The binder is a nanobody, numbered sequentially along its chain rather than by an antibody scheme, and this is where it starts: QVQLVESGGGSVQAGGSLRLSCAASGNTSSINTMGWFRQAPGKEREGVAALETLLGTTYYADSVKGRFTVSLDNAKNTVYLQMNSLKPEDTALYYCAAVNSILGEFALLERLYKYWGQGTQVTVSA
The target is a Rha family transcriptional regulator from Aquitalea sp. USM4, possibly just one domain of it: MEPIDKAISLAGNPTRLAKLVGLSQPTVRAWKLREKRIEADNVLKVSAALGYQVTPHELRPDIYPFETDAIPHEFREVLKEGK

A model of the two together, with the target as the first chain:
């Protein structure tokens, strides 16, 4: 499953993901339809809103090359324990 | 910048009910999960119930399932904890907490919560 599809699934649908992150539904829909790649500005917003269940590395490995990039310590510990 | 204020604590006899309230103010639009935690004397603080503010998904500790219900009034930015069939072991200081993320299965882990109230005491006598 592609990272953006996982993010949409965790939120329920594109409209709900948009509301969770404070973006427009058309913005999220463009990502779902592969019309646009998720923008650098929005990677952190999406990942944070989902509790880092989709990481910045997963969304944009070209910007965040390491698996734990931009993940707060407390979330890193919890996600490790959940494995 | 979110402020949380709990109310509704008090003393009741076992078998009784109480409803706790937690009013959120400040920059509340980014709050995606709100939770209730409790700490009894000499024990670690534990998660009780949590609610995702947009999706309405709820989470409960096993010890309170069927007895406690968490709910949200979006118009008032207020989360409630309805506590029924109270037991002496429910005696604790109850805290409201909030965070900007959905947490899924981790919704009862206090270390993921950013904003905290000062707590309201619940005392259940035998």
């Amino acid at each position: 499953m592609e990272p953006i599809d996982k993010a949409i699934s965790l939120a329920g649908n594109p409209t709900r993901l948009a509301k969770l992150v404070g973006l427009s539904q058309p913005t999220v829909r463009a990502w779902k339809l592969r019309e646009k790649r998720i923008e650098a500005d929005n990677v952190l917003k999406v990942s944070a809103a989902l509790g880092y269940q989709v990481t910045p590395h997963e969304l944009r490995p070209d910007i965040y090359p390491f698996e734990t990039d931009a993940i707060p310590h407390e979330f890193r510990e919890v996600l490790k324990e959940g494995k | 910048q979110v402020q949380l204020v709990e109310s509704g604590g008090g003393s009741v006899q076992a078998g009784g009910s109480l409803r706790l309230s937690c009013a959120a103010s400040g920059n509340t639009s980014s709050i995606n999960t709100m939770g209730w935690f409790r700490q009894a004397p000499g024990k670690e603080r534990e998660g009780v119930a949590a609610l995702e503010t947009l999706l309405g998904t709820t989470y409960y500790a096993d010890s309170v399932k069927g007895r406690f219900t968490v709910s949200l009034d979006n118009a008032k930015n207020t989360v409630y904890l309805q506590m029924n069939s109270l037991k002496p072991e429910d005696t604790a200081l109850y805290y409201c907490a909030a965070v900007n993320s959905i947490l899924g299965e981790f919704a009862l882990l206090e270390r993921l919560y950013k904003y905290w109230g000062q707590g309201t005491q619940v005392t259940v006598s035998a």

Every structure here is computed, and every change in binding is a model's prediction, not something anyone has observed.

Let's look at the site. The starting binder sits mostly on target helices. Its first and second loops meet target R16, K19 and L20: binder N32 hydrogen-bonds to the backbone of L20 and rests on that leucine, L54 covers K19 and L20, and L55 lies on R16. The long third loop does the rest. S101 hydrogen-bonds to the backbone of target A48. I102 pairs backbone to backbone with A49 and nestles against L20 and L50. L103 meets F75. Further along, F106, L109, R111 and L112 gather around V78, with R111 also forming a salt bridge to E81. So the surface is part greasy, part charged. We take one candidate at a time, each built on the working design, and you can guess before each answer.

## Candidate 1: positions 101, 109 and 111

Three swaps in the third loop: S to G at position 101, L to F at 109, and R to S at 111. The old serine holds the backbone of target A48, the leucine touches V78, and the arginine touches V78 and pairs with E81.

Under these three swaps, predicted affinity for the target goes down, and by a lot. The working design stays as it is. The model finds no placement it trusts, so there are no new contacts to read. Glycine and serine cannot replace the lost side-chain hydrogen bond and charge, which may contribute, but the trio can't be untangled.

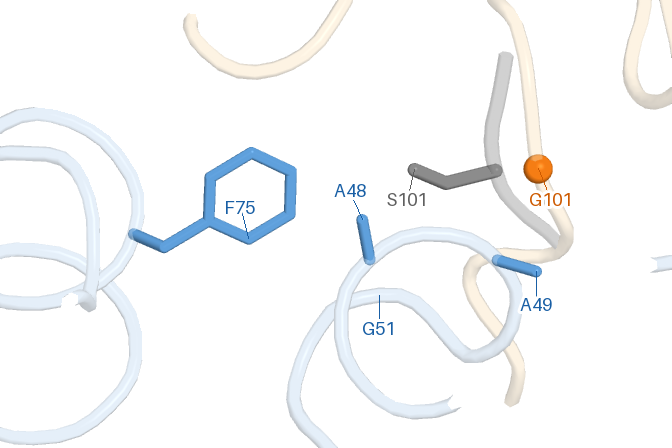
S to G at position 101, with the old side chain in gray, the new one in orange, and target residues A48, A49, G51 and F75 in blue. These views use one predicted model apiece and draw its polar contacts as dashes; the text counts only contacts that most of the models share.

## Candidate 2: positions 32, 106 and 111

Now N to F at position 32, F to S at 106, and R to Y at 111. The asparagine bonds to and rests on target L20, the phenylalanine covers V78 and G82, and the arginine has V78 and its salt bridge to E81.

What is modeled in this case is a triple swap, and it appears to impair binding to the target. We keep the working design. F32 still sits on L20, but S106 only grazes V78. Y111 spreads over E74, E77 and V78, while neighboring L109 loses V78. A small polar serine probably makes a poor stand-in for phenylalanine against a valine, though the other swaps may share the blame.

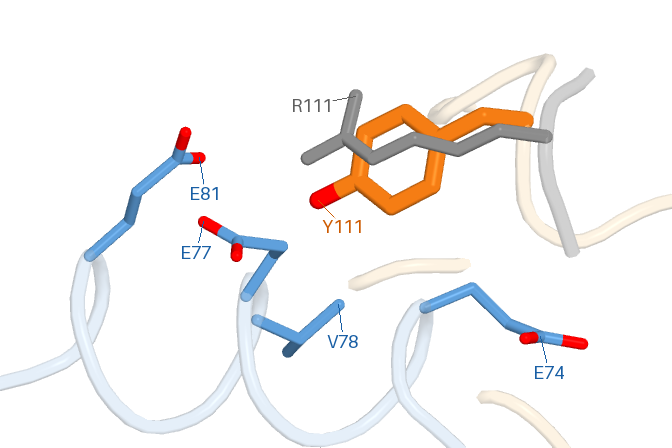
R to Y at position 111, near target residues E74, E77, V78 and E81.

## Candidate 3: positions 54, 101 and 112

Here we have L to W at position 54, S to I at 101, and L to M at 112. The old residues touch, in turn, K19 and L20; the backbone of A48; and E74, F75 and V78.

The model's entry for this trio lists its predicted effect on binding as strongly unfavorable. Nothing carries forward. W54 covers R16 and K19 but leaves L20, I101 leans on L50, and M112 keeps F75 and V78 without E74. Elsewhere L103 loses F75, even as I102's backbone gains a hydrogen bond to Q53. Isoleucine's side chain cannot hydrogen-bond to A48 as serine's does, a plausible part of the cost.

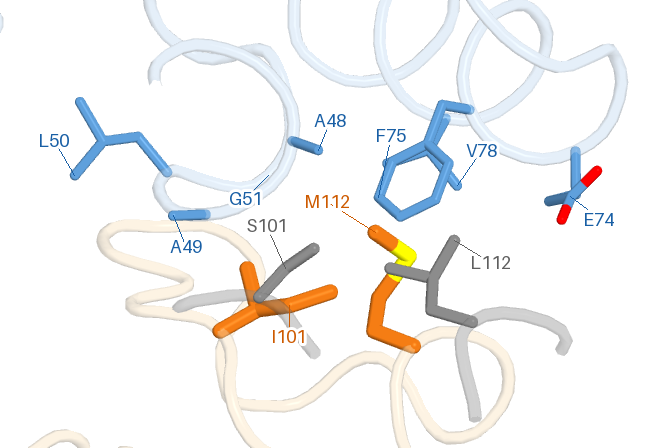
S to I at position 101 and L to M at position 112, among target residues including A48, L50, E74, F75 and V78.

## Candidate 4: position 106

A single swap: F to Y at position 106. The phenylalanine rests on target V78 and G82.

Under this swap, predicted affinity for the target holds steady. With no gain, the working design is unchanged. Y106 still covers V78 but gives up G82. The two side chains are both aromatic and similar in size, which probably explains the near tie.

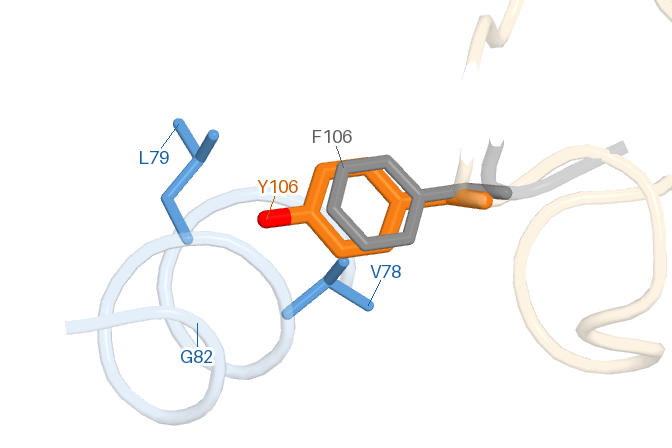
F to Y at position 106, beside target residues V78, L79 and G82.

## Candidate 5: position 103

Another single swap, L to N at position 103. This leucine is the binder's contact with target F75.

What is modeled in this case is a greasy residue turned polar, and it appears to impair binding to the target badly. The working design keeps its leucine. The model no longer settles on a reliable arrangement of the complex. Asparagine is likely a poor partner for the aromatic face of F75, and here no other swap shares the responsibility.

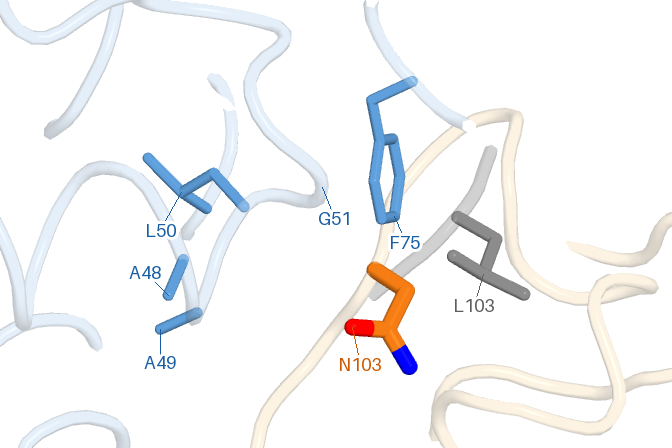
L to N at position 103, near target residues A48, A49, L50, G51 and F75.

## Candidate 6: positions 54 and 112

Two swaps: L to N at position 54 and L to I at 112. The first leucine covers target K19 and L20; the second touches E74, F75 and V78.

The model's entry for this pair lists its predicted effect on binding as strongly unfavorable. Both leucines stay in the working design. N54 keeps K19 but lets go of L20, and I112 keeps F75 and V78 but not E74. L103, untouched by the swaps, also loses F75. Polar asparagine probably suits L20 less well than leucine does, but the pair doesn't tell us which swap costs more.

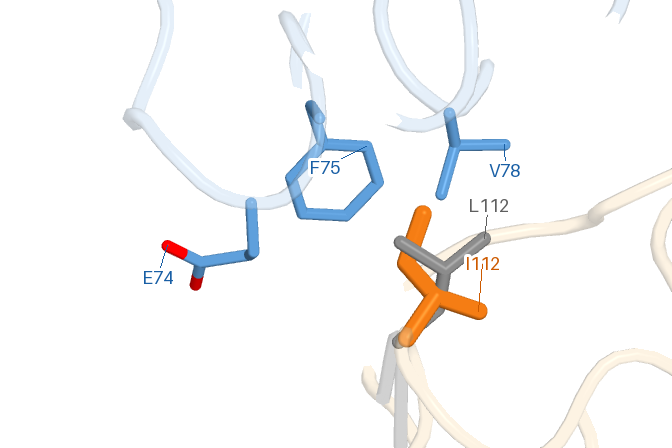
L to I at position 112, against target residues E74, F75 and V78.

## Candidate 7: positions 103 and 109

We return to 103, this time with L to I, and add L to Y at position 109. The old leucines meet target F75 and V78, respectively.

Under this pair, predicted affinity for the target goes down. The working design stands. I103 merely skims G51, Q53 and F75, while Y109 holds on to V78. I102's backbone picks up a hydrogen bond to Q53 and F106 reaches L79, but L54 loses K19 and R111 loses its contact with V78. The weakened hold on F75 is a likely factor: isoleucine is just as greasy as leucine, but its shape differs.

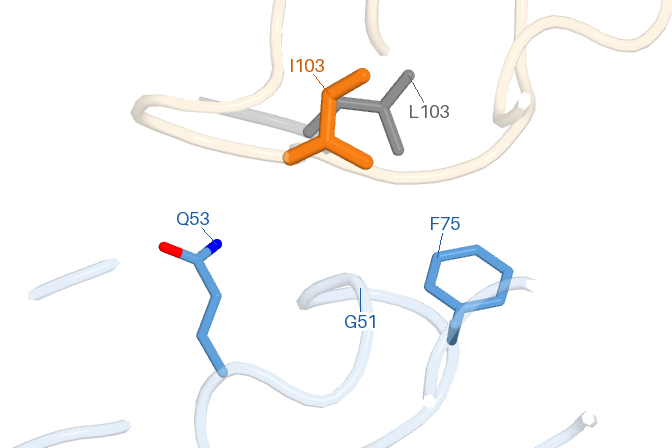
L to I at position 103, near target residues G51, Q53 and F75.

## Candidate 8: positions 54 and 55

Next, neighbors in the second loop: L to P at position 54 and L to M at 55. The first leucine covers target K19 and L20, and the second rests on R16.

What is modeled in this case is a double swap, and it appears to impair binding to the target. Neither swap is kept. M55 actually touches more, reaching A11 and G12 as well as R16. P54, though, has only a glancing hold on R16 and L20. Proline is shorter than leucine and stiffens the chain, which may outweigh what methionine adds.

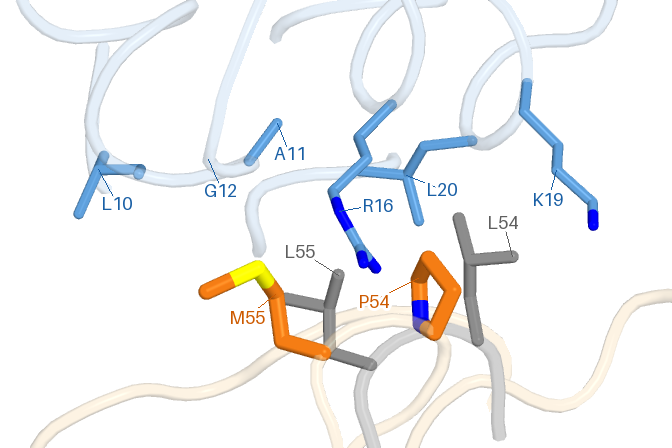
L to P at position 54 and L to M at position 55, near target residues including A11, G12, R16, K19 and L20.

## Candidate 9: position 111

Now R to Y at position 111, on its own. The arginine touches target V78 and pairs with E81.

The model's entry for this swap lists its predicted effect on binding as unfavorable. Arginine remains in the working design. Y111 lies against E74 and V78, and nearby L109 loses V78. Tyrosine brings no positive charge, so the salt bridge to E81 is gone, and that is probably much of the penalty.

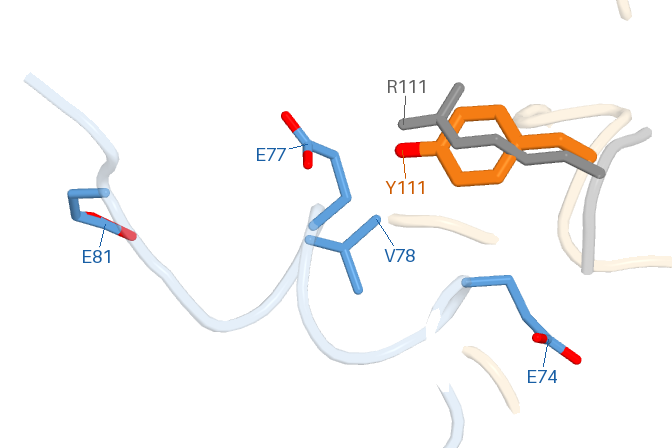
R to Y at position 111, alone, with target residues E74, E77, V78 and E81.

## Candidate 10: positions 32 and 101

Two swaps, N to W at position 32 and S to L at 101. The asparagine bonds to the backbone of target L20 and rests on its side chain; the serine bonds to the backbone of A48.

Under this pair, predicted affinity for the target goes down steeply. The working design is untouched. The complex has no dependable modeled pose, so new contacts can't be described. Both new side chains are larger, and leucine can't make serine's hydrogen bond; either could matter.

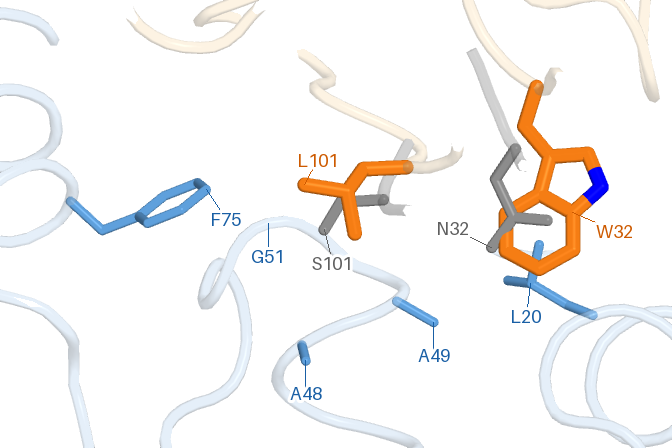
N to W at position 32 and S to L at position 101, near target residues L20, A48, A49, G51 and F75.

## Candidate 11: position 54

One swap, L to E at position 54, where the leucine covers target K19 and L20.

What is modeled in this case is a new negative charge, and it appears to leave binding to the target essentially unaffected. Leucine stays in the working design. E54 keeps both contacts and adds a salt bridge to K19. Perhaps the gain in charge pairing is offset by the loss of a greasy side chain beside L20.

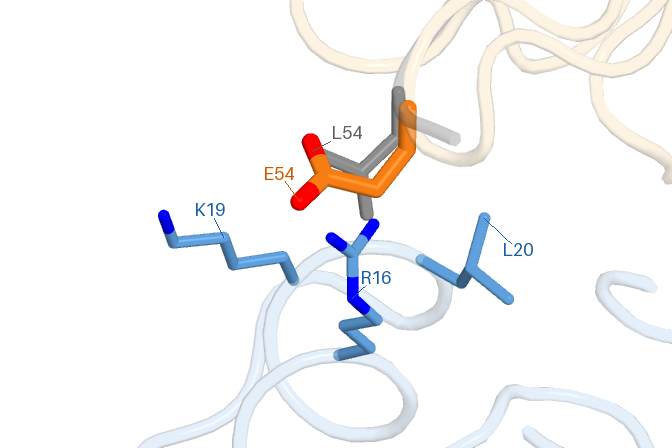
L to E at position 54, with target residues R16, K19 and L20.

## Candidate 12: positions 101, 103 and 106

Three swaps: S to M at position 101, L to N at 103, and F to V at 106. They replace the hydrogen bond to the backbone of target A48, the contact with F75, and the cover over V78 and G82.

The model's entry for this trio lists its predicted effect on binding as strongly unfavorable. We move on with the same working design. Again the model offers no trustworthy pose. N at 103 is already costly by itself, so it probably contributes here; the other two remain unresolved.

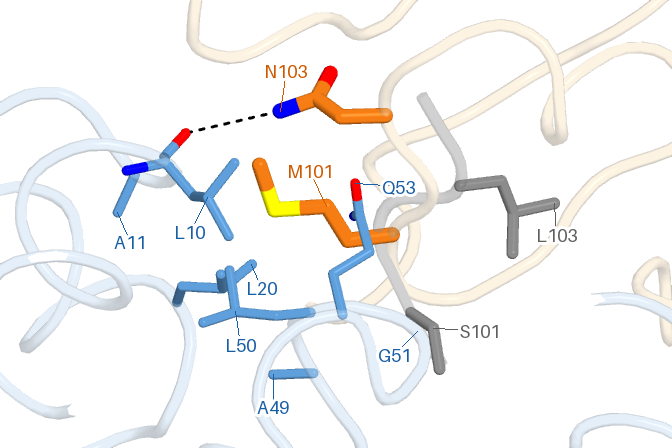
S to M at position 101 and L to N at position 103, near target residues including L20, A49, L50 and Q53.

## Candidate 13: positions 102, 103 and 106

The next trio is I to Y at position 102, L to T at 103, and F to W at 106. The isoleucine sits against target L20 and L50 and pairs with A49 through its backbone. The leucine meets F75, and the phenylalanine V78 and G82.

Under these swaps, predicted affinity for the target goes down sharply. None is adopted. The interface can't be modeled with confidence. Threonine is smaller and more polar than leucine, a likely handicap against F75, but bulk at 102 or 106 could be just as harmful.

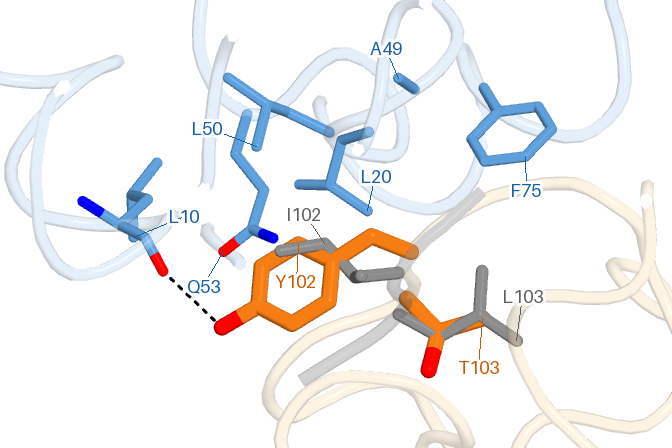
I to Y at position 102 and L to T at position 103, near target residues including L20, A49, L50 and F75.

## Candidate 14: positions 109 and 111

Two swaps near the end of the third loop: L to R at position 109 and R to K at 111. The leucine touches target V78; the arginine touches V78 and pairs with E81.

What is modeled in this case is a pair of basic side chains, and it appears to enhance binding to the target. This becomes the working design. R109 takes over the salt bridge to E81, K111 forms one with E77, and both still touch V78. F106 also reaches L79. Two positive charges facing two acids is the likely reason, though the swaps are tested only together.

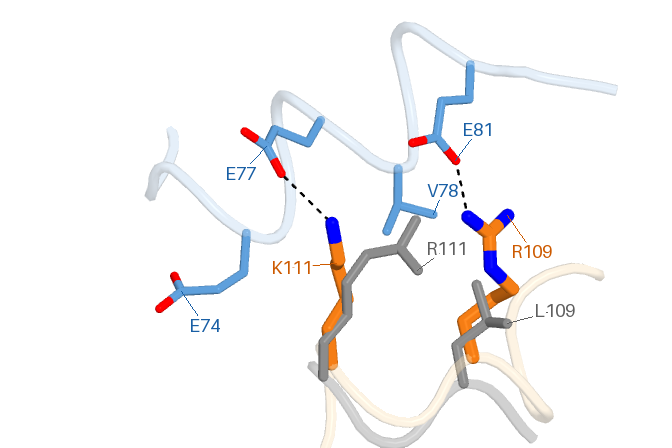
L to R at position 109 and R to K at position 111, facing target residues E74, E77, V78 and E81.

## Candidate 15: positions 32, 54 and 103

On the new working design, we try N to I at position 32, L to H at 54, and L to W at 103. Here the asparagine rests on target L20, the first leucine covers R16, K19 and L20, and the second meets F75.

The model's entry for this trio lists its predicted effect on binding as strongly unfavorable. The working design keeps all three original residues. No confident arrangement emerges. Tryptophan may be too bulky for leucine's place at 103, but the contacts can't confirm that or separate the swaps.

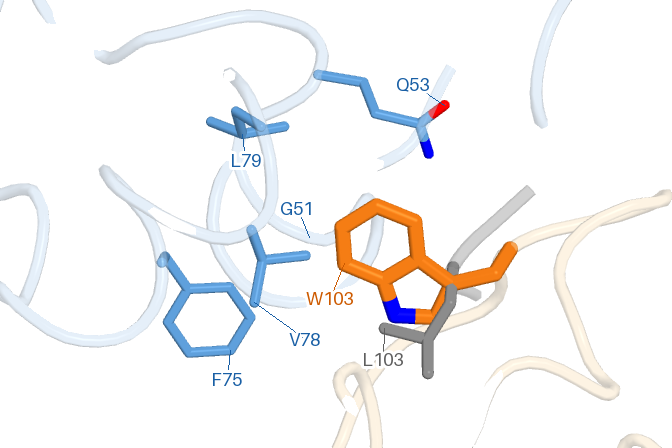
L to W at position 103, near target residues G51, Q53, F75, V78 and L79.

## Candidate 16: position 55

A single swap, L to F at position 55. In the working design this leucine lies on target A11 and R16.

Under this swap, predicted affinity for the target goes up. Phenylalanine joins the working design. F55 gives up A11, keeps R16 and gains L20. A larger aromatic side chain can cover both the leucine and the arginine, a reasonable explanation for the gain.

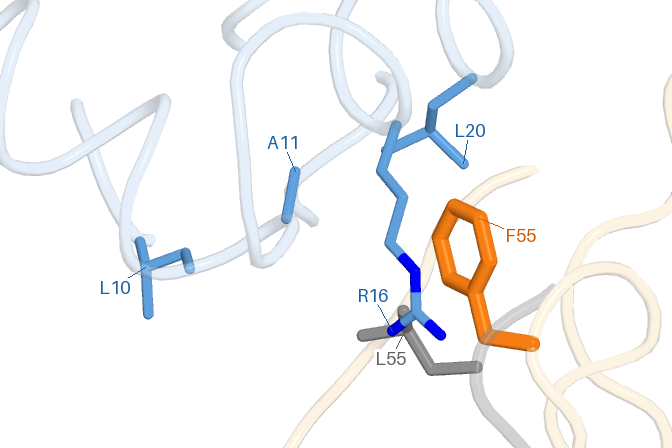
L to F at position 55, near target residues L10, A11, R16 and L20.

## Candidate 17: positions 54, 55 and 106

Now L to Y at position 54, F to R at 55, and F to G at 106. The leucine covers target K19 and L20, F55 covers R16 and L20, and F106 touches V78, L79 and G82.

What is modeled in this case is a triple swap, and it appears to impair binding to the target severely. The working design keeps F55 and the rest. Y54 meets R16 and K19, R55 rests on A11 and bonds to the backbone of L10, and G106 has no lasting contact. Glycine has no side chain to cover V78 and L79, probably one cost among several.

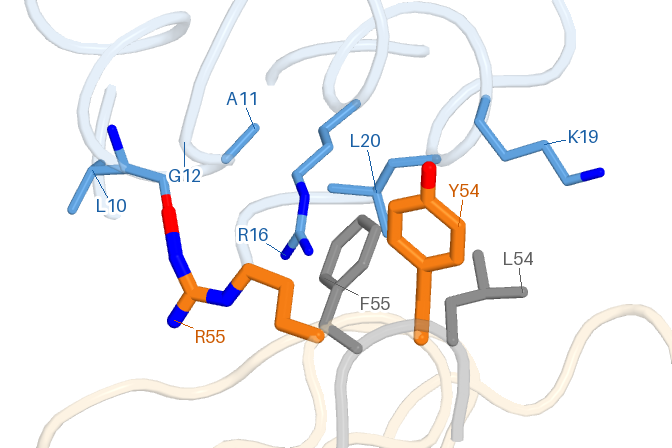
L to Y at position 54 and F to R at position 55, near target residues including L10, A11, R16, K19 and L20.

## Candidate 18: positions 32, 104 and 106

Three swaps: N to L at position 32, G to S at 104, and F to Y at 106. The asparagine rests on target L20, the glycine just brushes Q53, and the phenylalanine touches V78, L79 and G82.

The model's entry for this trio lists its predicted effect on binding as favorable. All three enter the working design. L32 covers L20 and A49, S104 hydrogen-bonds to Q53, and Y106 reaches Q53, V78, L79 and K83. F55 also gains K19. Greasy contact at one end and polar contact at the other probably both help, but their shares are unknown.

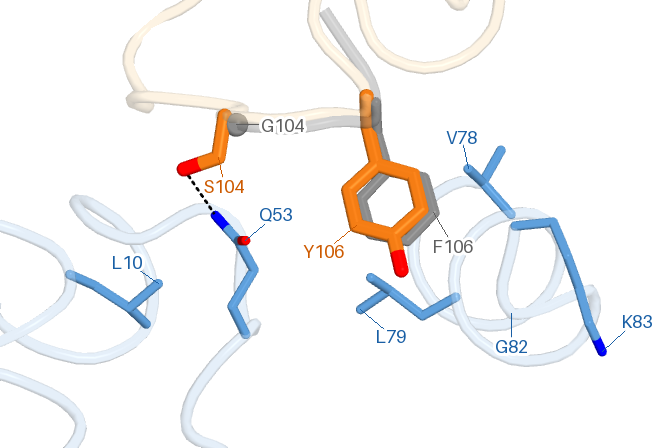
G to S at position 104 and F to Y at position 106, near target residues including Q53, V78, L79 and K83.

## Candidate 19: positions 32 and 101

Two swaps, L to S at position 32 and S to L at 101. L32 covers target L20 and A49; S101 bonds to the backbone of A48.

Under this pair, predicted affinity for the target goes down by a wide margin. The working design stays put. The model can't place the complex reliably. The swaps remove a greasy side chain from a greasy spot and a hydrogen-bonding one from a polar spot, a plausible double loss.

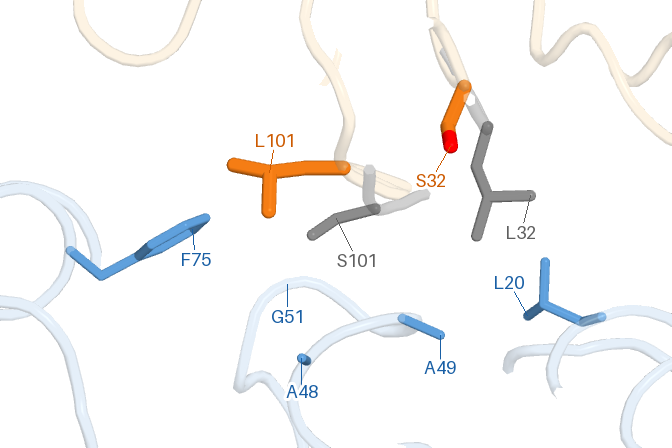
L to S at position 32 and S to L at position 101, near target residues L20, A48, A49, G51 and F75.

## What this target wants

The best design overall is the one from candidate 18, carrying F55, R109 and K111 from earlier steps, and it is predicted to bind far better than the start: QVQLVESGGGSVQAGGSLRLSCAASGNTSSILTMGWFRQAPGKEREGVAALETLFGTTYYADSVKGRFTVSLDNAKNTVYLQMNSLKPEDTALYYCAAVNSILSEYALREKLYKYWGQGTQVTVSA

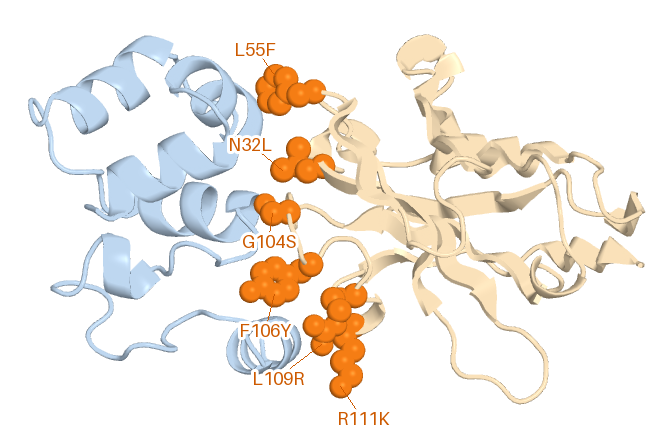
The whole final complex, with the target in pale blue, the binder in pale orange, and side chains that differ from the start as orange spheres.

What do the predictions favor? Around target L20, greasy side chains. Phenylalanine at 55 is the clearest gain, since it is tested alone; methionine and arginine there appear only in losing combinations. Leucine at 32 belongs to a winning trio, so its own share is uncertain. At 54, leucine serves well and glutamate matches it, while every other replacement comes in a losing group.

In the middle, keep leucine at 103 against F75. Asparagine fails there alone, and isoleucine, threonine and tryptophan all sit in losing combinations. Keep serine at 101, whose side chain holds the backbone of A48: every group that replaces it is predicted to do far worse, though it is never tested alone. Isoleucine at 102 and leucine at 112 also look worth keeping, on thinner evidence.

Around V78, an aromatic at 106 is the safer choice. Phenylalanine and tyrosine are about equal in the starting design, and the groups with serine, valine, glycine or even bulky tryptophan all lose. Serine at 104 offers a hydrogen bond to Q53, but only as part of the winning trio.

Finally, answer the acids. Arginine at 109 and lysine at 111 pair with E81 and E77, and together they are predicted to help. Tyrosine at 111, which has no positive charge, loses even on its own. For this target, then, the predictions favor greasy contact at L20 and F75, an aromatic over V78, and positive charge facing E77 and E81. They warn against polar residues at 103 and against giving up the serine at 101.